# Shaping a nanobody against an anti-sigma F factor antagonist

The site on this anti-sigma F factor antagonist from Negativicutes poses a problem of mixed chemistry. Its helices present leucines and isoleucines among serines and lysines, so a binder must cover greasy surface without stranding polar groups away from water. All structures and binding outcomes here are computed predictions, not measurements.

Target: MNIATFLKRGVLIVRVKGELDMHVADEFRQIVDKALLSSGVKHILFNLEAVNFIDSSGLGVILGRYKKVNATGGKVLVVHIQPQVAQIFELSGLLKIIKLYNSEAEALECL

Starting nanobody: QVQLVESGGGLVQPGRSLRLSCAASGYTGRILLMAWYRQAPGKQRELVASIFEDGLTNYADSVKGRFTISRDNGKNTVYLQMNSLKPEDTAVYYCNVNIRSYWGQGTQVTVSS

Predicted starting complex, target first:
């Protein structure tokens, strides 16, 4: 698993590569939380283009970040998800609260 | 060996209520997500409601405000309180944990006058 974080237009962009599962969930959470704290921004954009697998542990981290930023008026945006990952998002119910976009540019325009 | 046992279905008139329950036995890992799905004849199985370990819930638009999902983490059991039932709620209801490929037998809910 490889994670890159950076800021653009006041949004924390998180690009993830590999599998988001129980083995990496804690590390993933810690990296995102540290970046949020250090930047002070309200919104997170997850780019999951290079994520080929996610399980309930990975979903739990994304959901936890949604709840954290939503409490202060921020949003979680998700872009570039692969079909098999999209199916997992759908079956969990996360698509009811997290909107998917086709690109980072598209997601940023909707803020 | 994981077993999912759904119960509480039945035949009821429109406007009435049912409470479904599902126990997940034999599961040794952490159950982060429990959910109810339903499948009507000739249709695909669809999500009805989901509940995460921390209590966050999600609902299909068609049941929002009428159905309430809850869970008892100590018993690995998920519930679905179904109020104001409509004929379109008729389906076999299934539970699942952590979006596993294993399904139980389900419990039939039939709403007709």
């Amino acid at each position: 698993m490889n994670i890159a974080t950076f800021l653009k237009r006041g949004v924390l962009i998180v690009r993830v590569k590999g599998e988001l599962d129980m083995h990496v969930a804690d590390e993933f959470r810690q990296i995102v939380d540290k970046a949020l704290l250090s930047s002070g921004v309200k919104h997170i954009l997850f780019n999951l283009e290079a994520v080929n697998f996610i399980d309930s542990s990975g979903l739990g981290v994304i959901l936890g970040r949604y709840k954290k930023v939503n409490a202060t008026g921020g949003k979680v945006l998700v872009v570039h998800i692969q079909p098999q990952v999209a199916q997992i998002f759908e079956l969990s119910g996360l698509l009811k609260i997290i909107k998917l976009y086709n690109s980072e540019a598209e997601a940023l325009e909707c803020l | 060996q994981v077993q999912l046992v759904e119960s509480g279905g039945g035949l009821v008139q429109p406007g009435r209520s049912l409470r479904l329950s599902c126990a997940a036995s034999g599961y040794t890992g952490r159950i982060l997500l429990m959910a109810w799905y339903r499948q009507a004849p000739g249709k695909q199985r669809e999500l009805v409601a989901s509940i995460f370990e921390d209590g966050l819930t999600n609902y299909a638009d068609s049941v929002k405000g009428r159905f309430t999902i809850s869970r008892d983490n100590g018993k690995n059991t998920v519930y679905l309180q179904m109020n104001s039932l409509k004929p379109e709620d008729t389906a076999v209801y299934y539970c699942n944990v952590n979006i596993r490929s294993y399904w139980g037998q389900g419990t039939q809910v039939t709403v007709s006058s």

Numbering is sequential along each chain, not an antibody scheme. All mutations are in the nanobody, and each variant is built on and compared with the template, the best design so far.

## 1. E53D and D54S

In CDR2, Glu53 has no steady target contact, while Asp54 forms a salt bridge with target Lys67. Upon E53D and D54S, the complex is predicted to form less readily. No reliable binding geometry emerges. Losing the charge pair may contribute, but neither mutation is isolated.

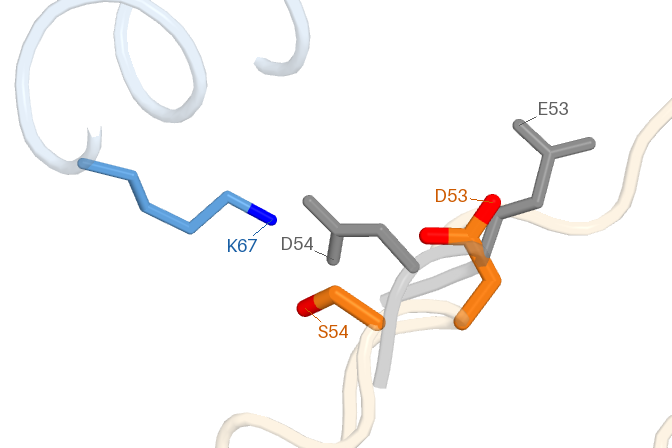
E53D and D54S near target Lys67, with old side chains gray, new ones orange and target residues blue. The close-ups each come from a single predicted structure, whose polar contacts are dashed; the discussion ignores those that don't recur across predictions.

## 2. L33F and F52S

Leu33 in CDR1 rests on target Ser92, and Phe52 in CDR2 covers target Leu63 and Leu94. Once L33F and F52S are introduced, the modelled interaction weakens. The binder's placement is uncertain, and either crowding at 33 or lost hydrophobic cover at 52 could be responsible.

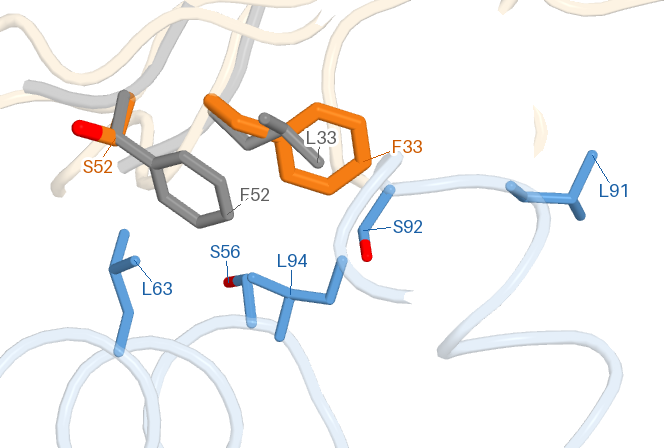
L33F and F52S overlaid on the template's pose, near target Leu63, Ser92 and Leu94.

## 3. F52L and Y59W

F52L removes the ring lying against target Leu63 and Leu94, while Y59W enlarges a CDR2 residue that grazes target Lys96. In silico, affinity declines relative to the template. No dependable pose results. Hydrophobicity alone may not suffice at 52, though the tryptophan could equally be at fault.

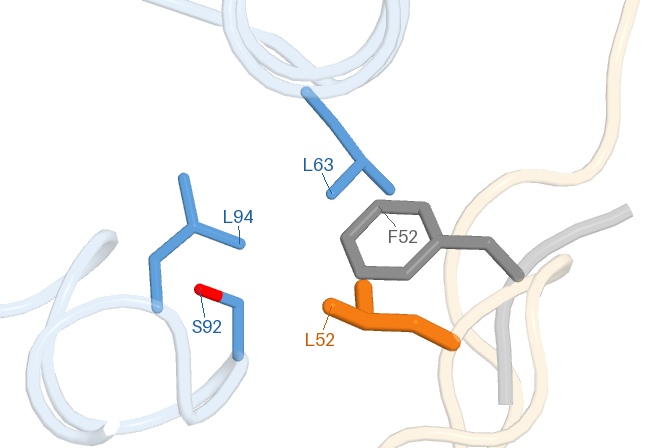
F52L beside target Leu63, Ser92 and Leu94.

## 4. E53D and N58A

Glu53 lacks a steady partner, and Asn58 in CDR2 lies against Gly93 in a target loop. The E53D/N58A variant is predicted to be strongly affinity-enhancing and becomes the template.

Asp53 also lacks a partner, while Ala58 meets target Gly93 and Lys96. Binder Leu32 gains target Gly60, and binder Phe52 loses target Leu94. A methyl group may fit the loop more snugly than an amide, although E53D could contribute indirectly.

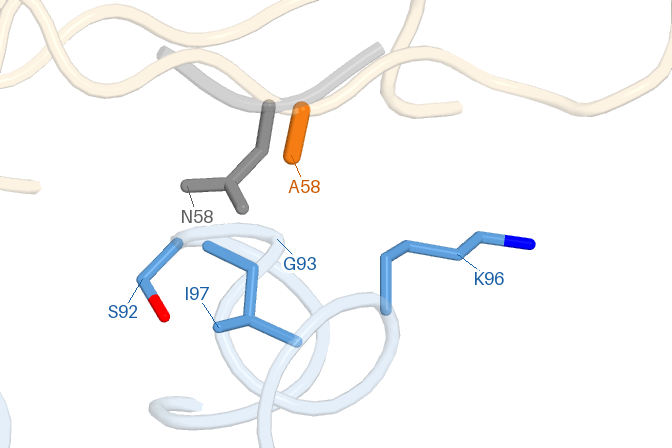
N58A among target Ser92, Gly93, Lys96 and Ile97.

## 5. R100L

Arg100 in CDR3 makes no lasting contact with the target. In the prediction, R100L appears to compromise binding severely. The complex becomes poorly defined, a loss that direct contacts do not explain.

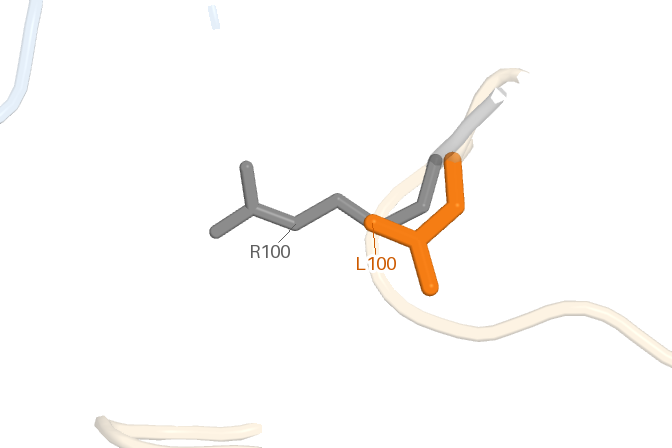
R100L overlaid on the template's pose, with no target residue close enough to draw.

## 6. L33V and D54S

Leu33 touches target Ser92, and Asp54 pairs with target Lys67. Upon L33V and D54S, the complex is expected to form far less readily. It has no settled arrangement. Both side chains are shorter and may fall short of their partners.

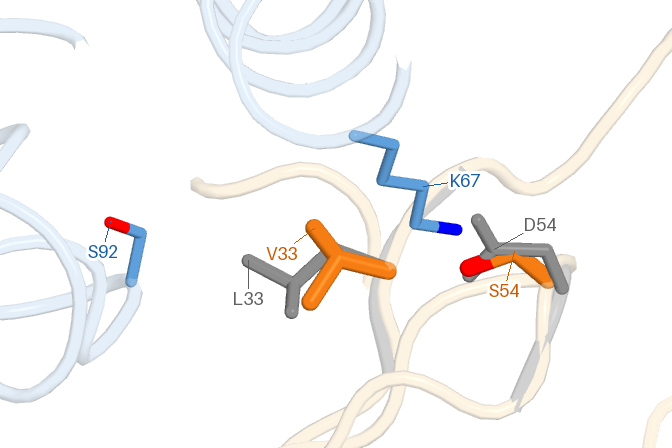
L33V and D54S overlaid on the template's pose, with target Lys67 and Ser92.

## 7. I99Q

Ile99 in CDR3 nestles against target Ile88, Leu91 and Ser92. Once I99Q is introduced, the predicted interaction weakens sharply. The binder cannot be placed reliably, probably because a polar amide gives up water with little return on this largely hydrophobic patch.

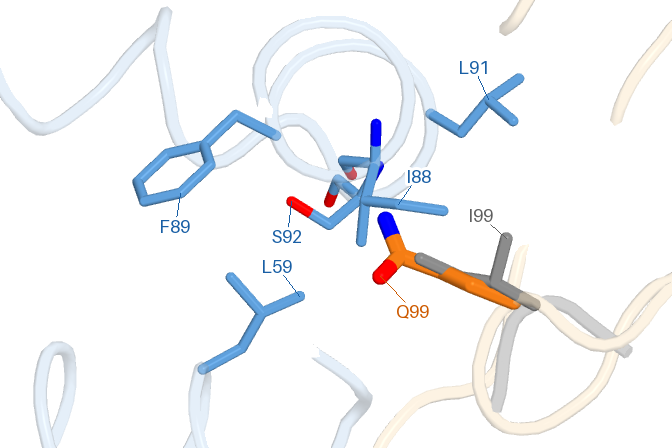
I99Q overlaid on the template's pose, near target Ile88, Leu91 and Ser92.

## 8. Y59E and I99M

Y59E puts an acid where tyrosine brushes target Lys96, and I99M alters the contact with target Ile88, Leu91 and Ser92. In silico, affinity falls far below the template's. The docking is unresolved. Methionine is nonpolar too, so isoleucine's branched shape may matter, unless Glu59 causes the loss.

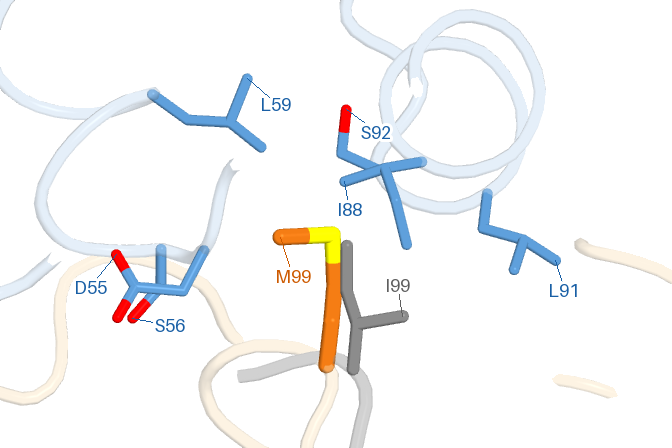
I99M near target Leu59, Ile88, Leu91 and Ser92.

## 9. L32Y and A58N

Leu32 in CDR1 contacts target Ser56 and Gly60, while Ala58 contacts target Gly93 and Lys96. The L32Y/A58N variant is computed to be strongly affinity-lowering. No trustworthy pose remains. Both mutations add bulk opposite a target glycine, and either might obstruct a close approach.

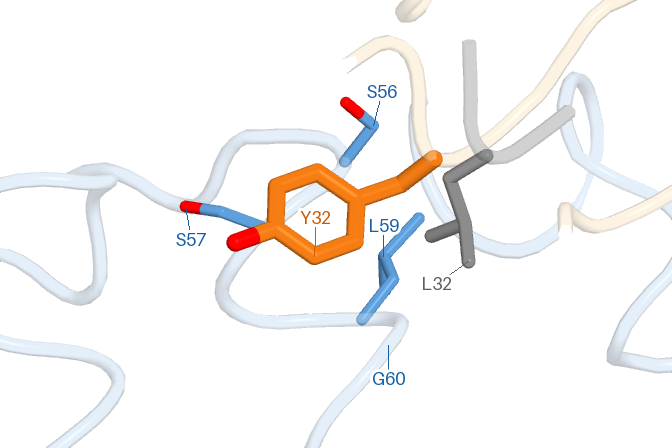
L32Y beside target Ser56, Ser57, Leu59 and Gly60.

## 10. L56Y and T57S

In CDR2, Leu56 leans on target Leu63 and Ile97, and Thr57 skims the latter. As modelled, L56Y with T57S appears to compromise binding badly.

Tyr56 keeps both partners, while Ser57 has no steady one. Binder Leu32 trades target Gly60 for Ser57, binder Phe52 regains target Leu94, and binder Asn98 gains a hydrogen bond to target Ser56. Binder Ala58 loses target Lys96. The larger ring may shift the interface into a poorer fit despite the added contacts.

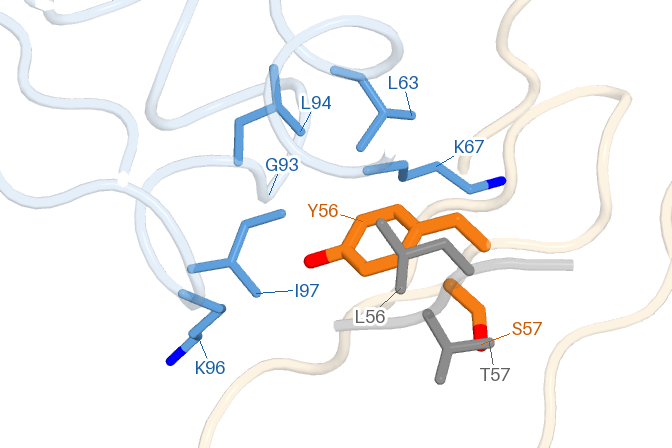
L56Y and T57S near target Leu63, Lys96 and Ile97.

## 11. L32F and L33A

Leu32 lies on target Ser56 and Gly60, and Leu33 on target Ser92. Upon L32F and L33A, the modelled complex forms much less readily. Its geometry is uncertain. Alanine may leave a gap over target Ser92, but its effect cannot be separated from the phenylalanine's.

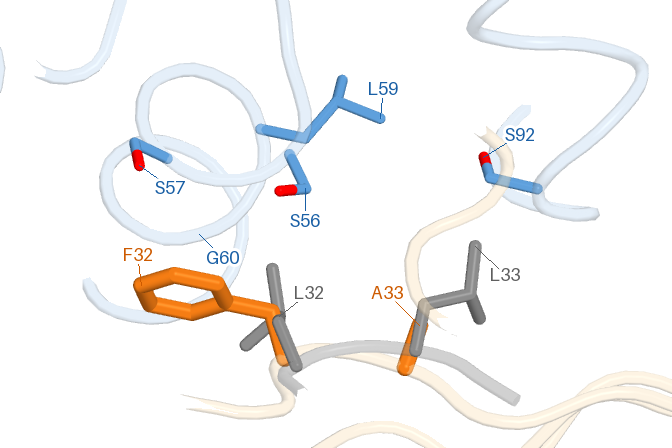
L32F and L33A near target Ser56, Gly60 and Ser92.

## 12. F52M and A58Q

Phe52 covers target Leu63, and Ala58 sits against target Gly93 and Lys96. Once F52M and A58Q are introduced, the computed interaction weakens greatly. No convincing pose is found. Losing the flat ring, crowding the target loop, or both could account for this.

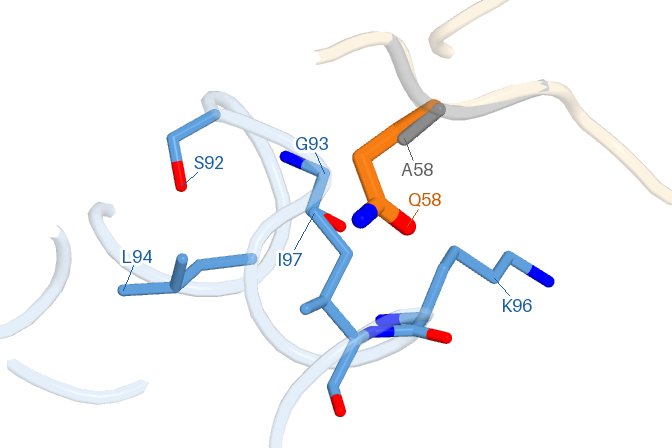
A58Q overlaid on the template's pose, near target Gly93, Lys96 and Ile97.

## 13. D54N and Y59F

D54N neutralizes the salt-bridge partner of target Lys67, and Y59F removes a hydroxyl from the ring grazing target Lys96. In silico, affinity improves over the template, and both mutations carry forward.

Asn54 still lies against target Lys67, now with a backbone hydrogen bond. Phe59 remains peripheral, and binder Phe52 gains target Ser92. The salt bridge thus seems dispensable here, though either mutation could supply the gain.

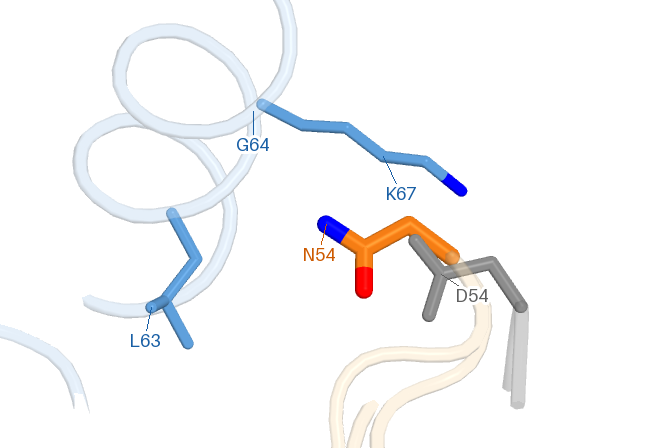
D54N beside target Leu63, Gly64 and Lys67.

## 14. F52P and N54R

Phe52 now touches target Leu63, Ser92 and Ile97, and Asn54 engages target Lys67. The F52P/N54R variant is predicted to be strongly affinity-lowering. The binder has no well-defined position. Proline may distort CDR2 as it replaces the aromatic ring, and arginine may repel the lysine.

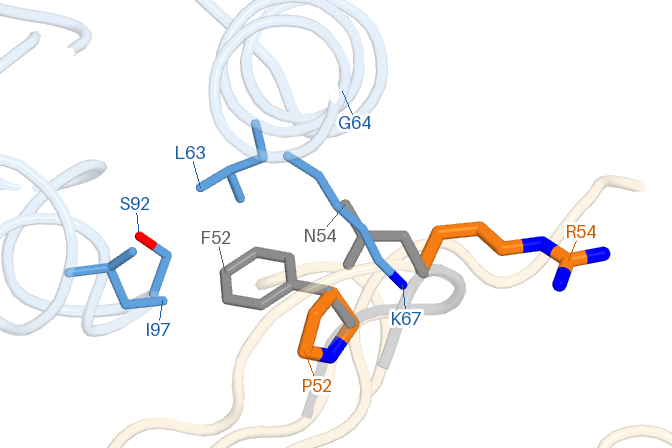
F52P and N54R overlaid on the template's pose, near target Leu63, Lys67, Ser92 and Ile97.

## 15. L32Y

Leu32 now rests on target Ser56 and Ser57. In the prediction, L32Y appears to boost binding, and it joins the template.

Tyr32 keeps both serines. New hydrogen bonds link binder Asn54 to the backbone of target Leu63 and binder Asn98 to target Ser56, so the ring may seat the whole binder better. This points to A58N as the liability in variant 9, although the templates differ.

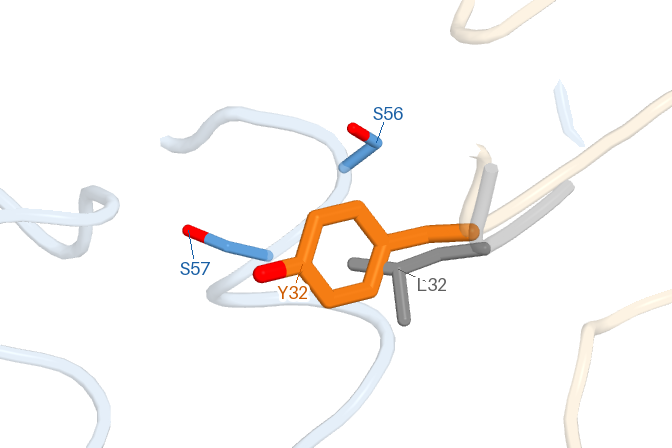
L32Y beside target Ser56 and Ser57.

## 16. N54D and G55D

Asn54 hydrogen-bonds with target Leu63 and Lys67, while its CDR2 neighbour Gly55 just reaches that lysine. Upon N54D and G55D, the complex is predicted to form far less readily.

Asp54 retains the lysine contacts but loses the bond to the backbone of target Leu63, and Asp55 has no steady partner. A carboxylate cannot donate a hydrogen bond as an amide can, which may explain the loss. Adjacent acids could also disturb the loop.

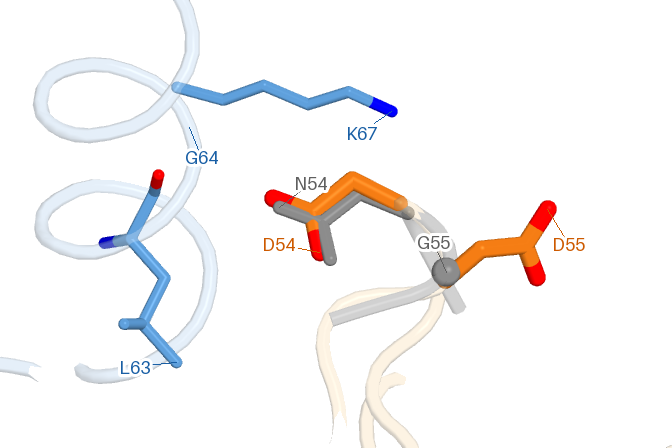
N54D and G55D near target Leu63, Gly64 and Lys67.

## 17. G55E

Gly55 makes only glancing contact with target Lys67. Once G55E is introduced, the modelled interaction persists essentially unaltered, and the template keeps glycine. Glu55 likewise only brushes the lysine. Tolerance of an acid here casts suspicion on N54D in variant 16, though aspartate and glutamate need not behave alike.

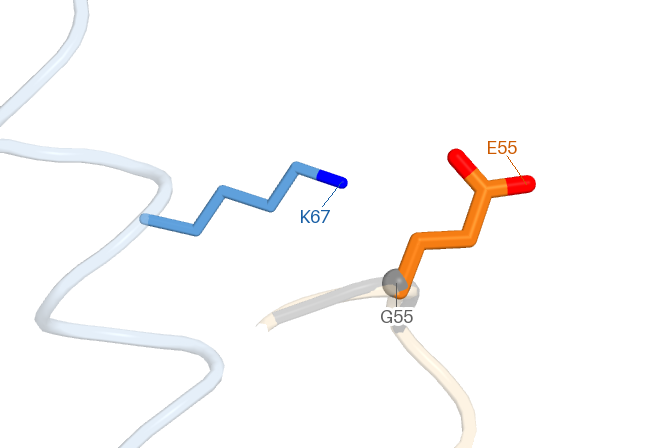
G55E beside target Lys67.

## What this target wants

The best design is variant 15, which carries L32Y, E53D, D54N, N58A and Y59F. It has a confidently modelled interface and is predicted to bind far better than the start.

Final nanobody: QVQLVESGGGLVQPGRSLRLSCAASGYTGRIYLMAWYRQAPGKQRELVASIFDNGLTAFADSVKGRFTISRDNGKNTVYLQMNSLKPEDTAVYYCNVNIRSYWGQGTQVTVSS

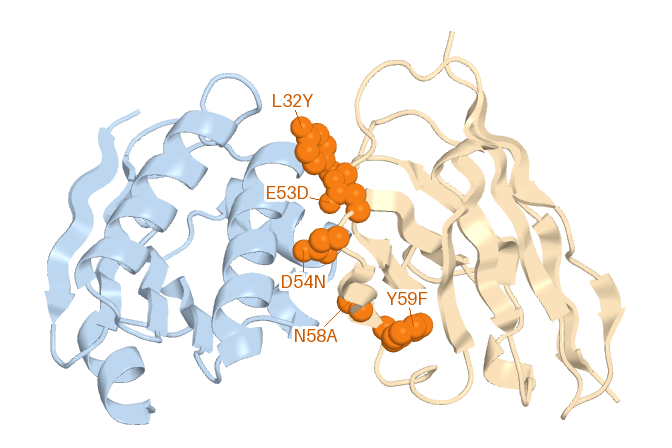
The final complex, with the target pale blue, the binder pale orange and side chains that differ from the start as orange spheres.

The predictions favor a nonpolar core: binder Ile99 against target Ile88 and Leu91, binder Phe52 and Leu56 around target Leu63, and binder Leu33 on target Ser92. Among these, only Ile99 is tested alone. They also favor tyrosine at 32 over target Ser56 and Ser57 and, less certainly, a small residue at 58 opposite target Gly93.

Neutral polar groups complete the modelled interface. Binder Tyr37, Ser50 and Asn54 hydrogen-bond to the target backbone at Leu91, Ser92 and Leu63 respectively, and binder Asn98 bonds to target Ser56.

The predictions argue against glutamine at 99 and leucine in place of Arg100. Paired mutations also suggest avoiding loss of the ring at 52, resizing Leu33, extra bulk at 56 or 58, and a charged residue or serine at 54.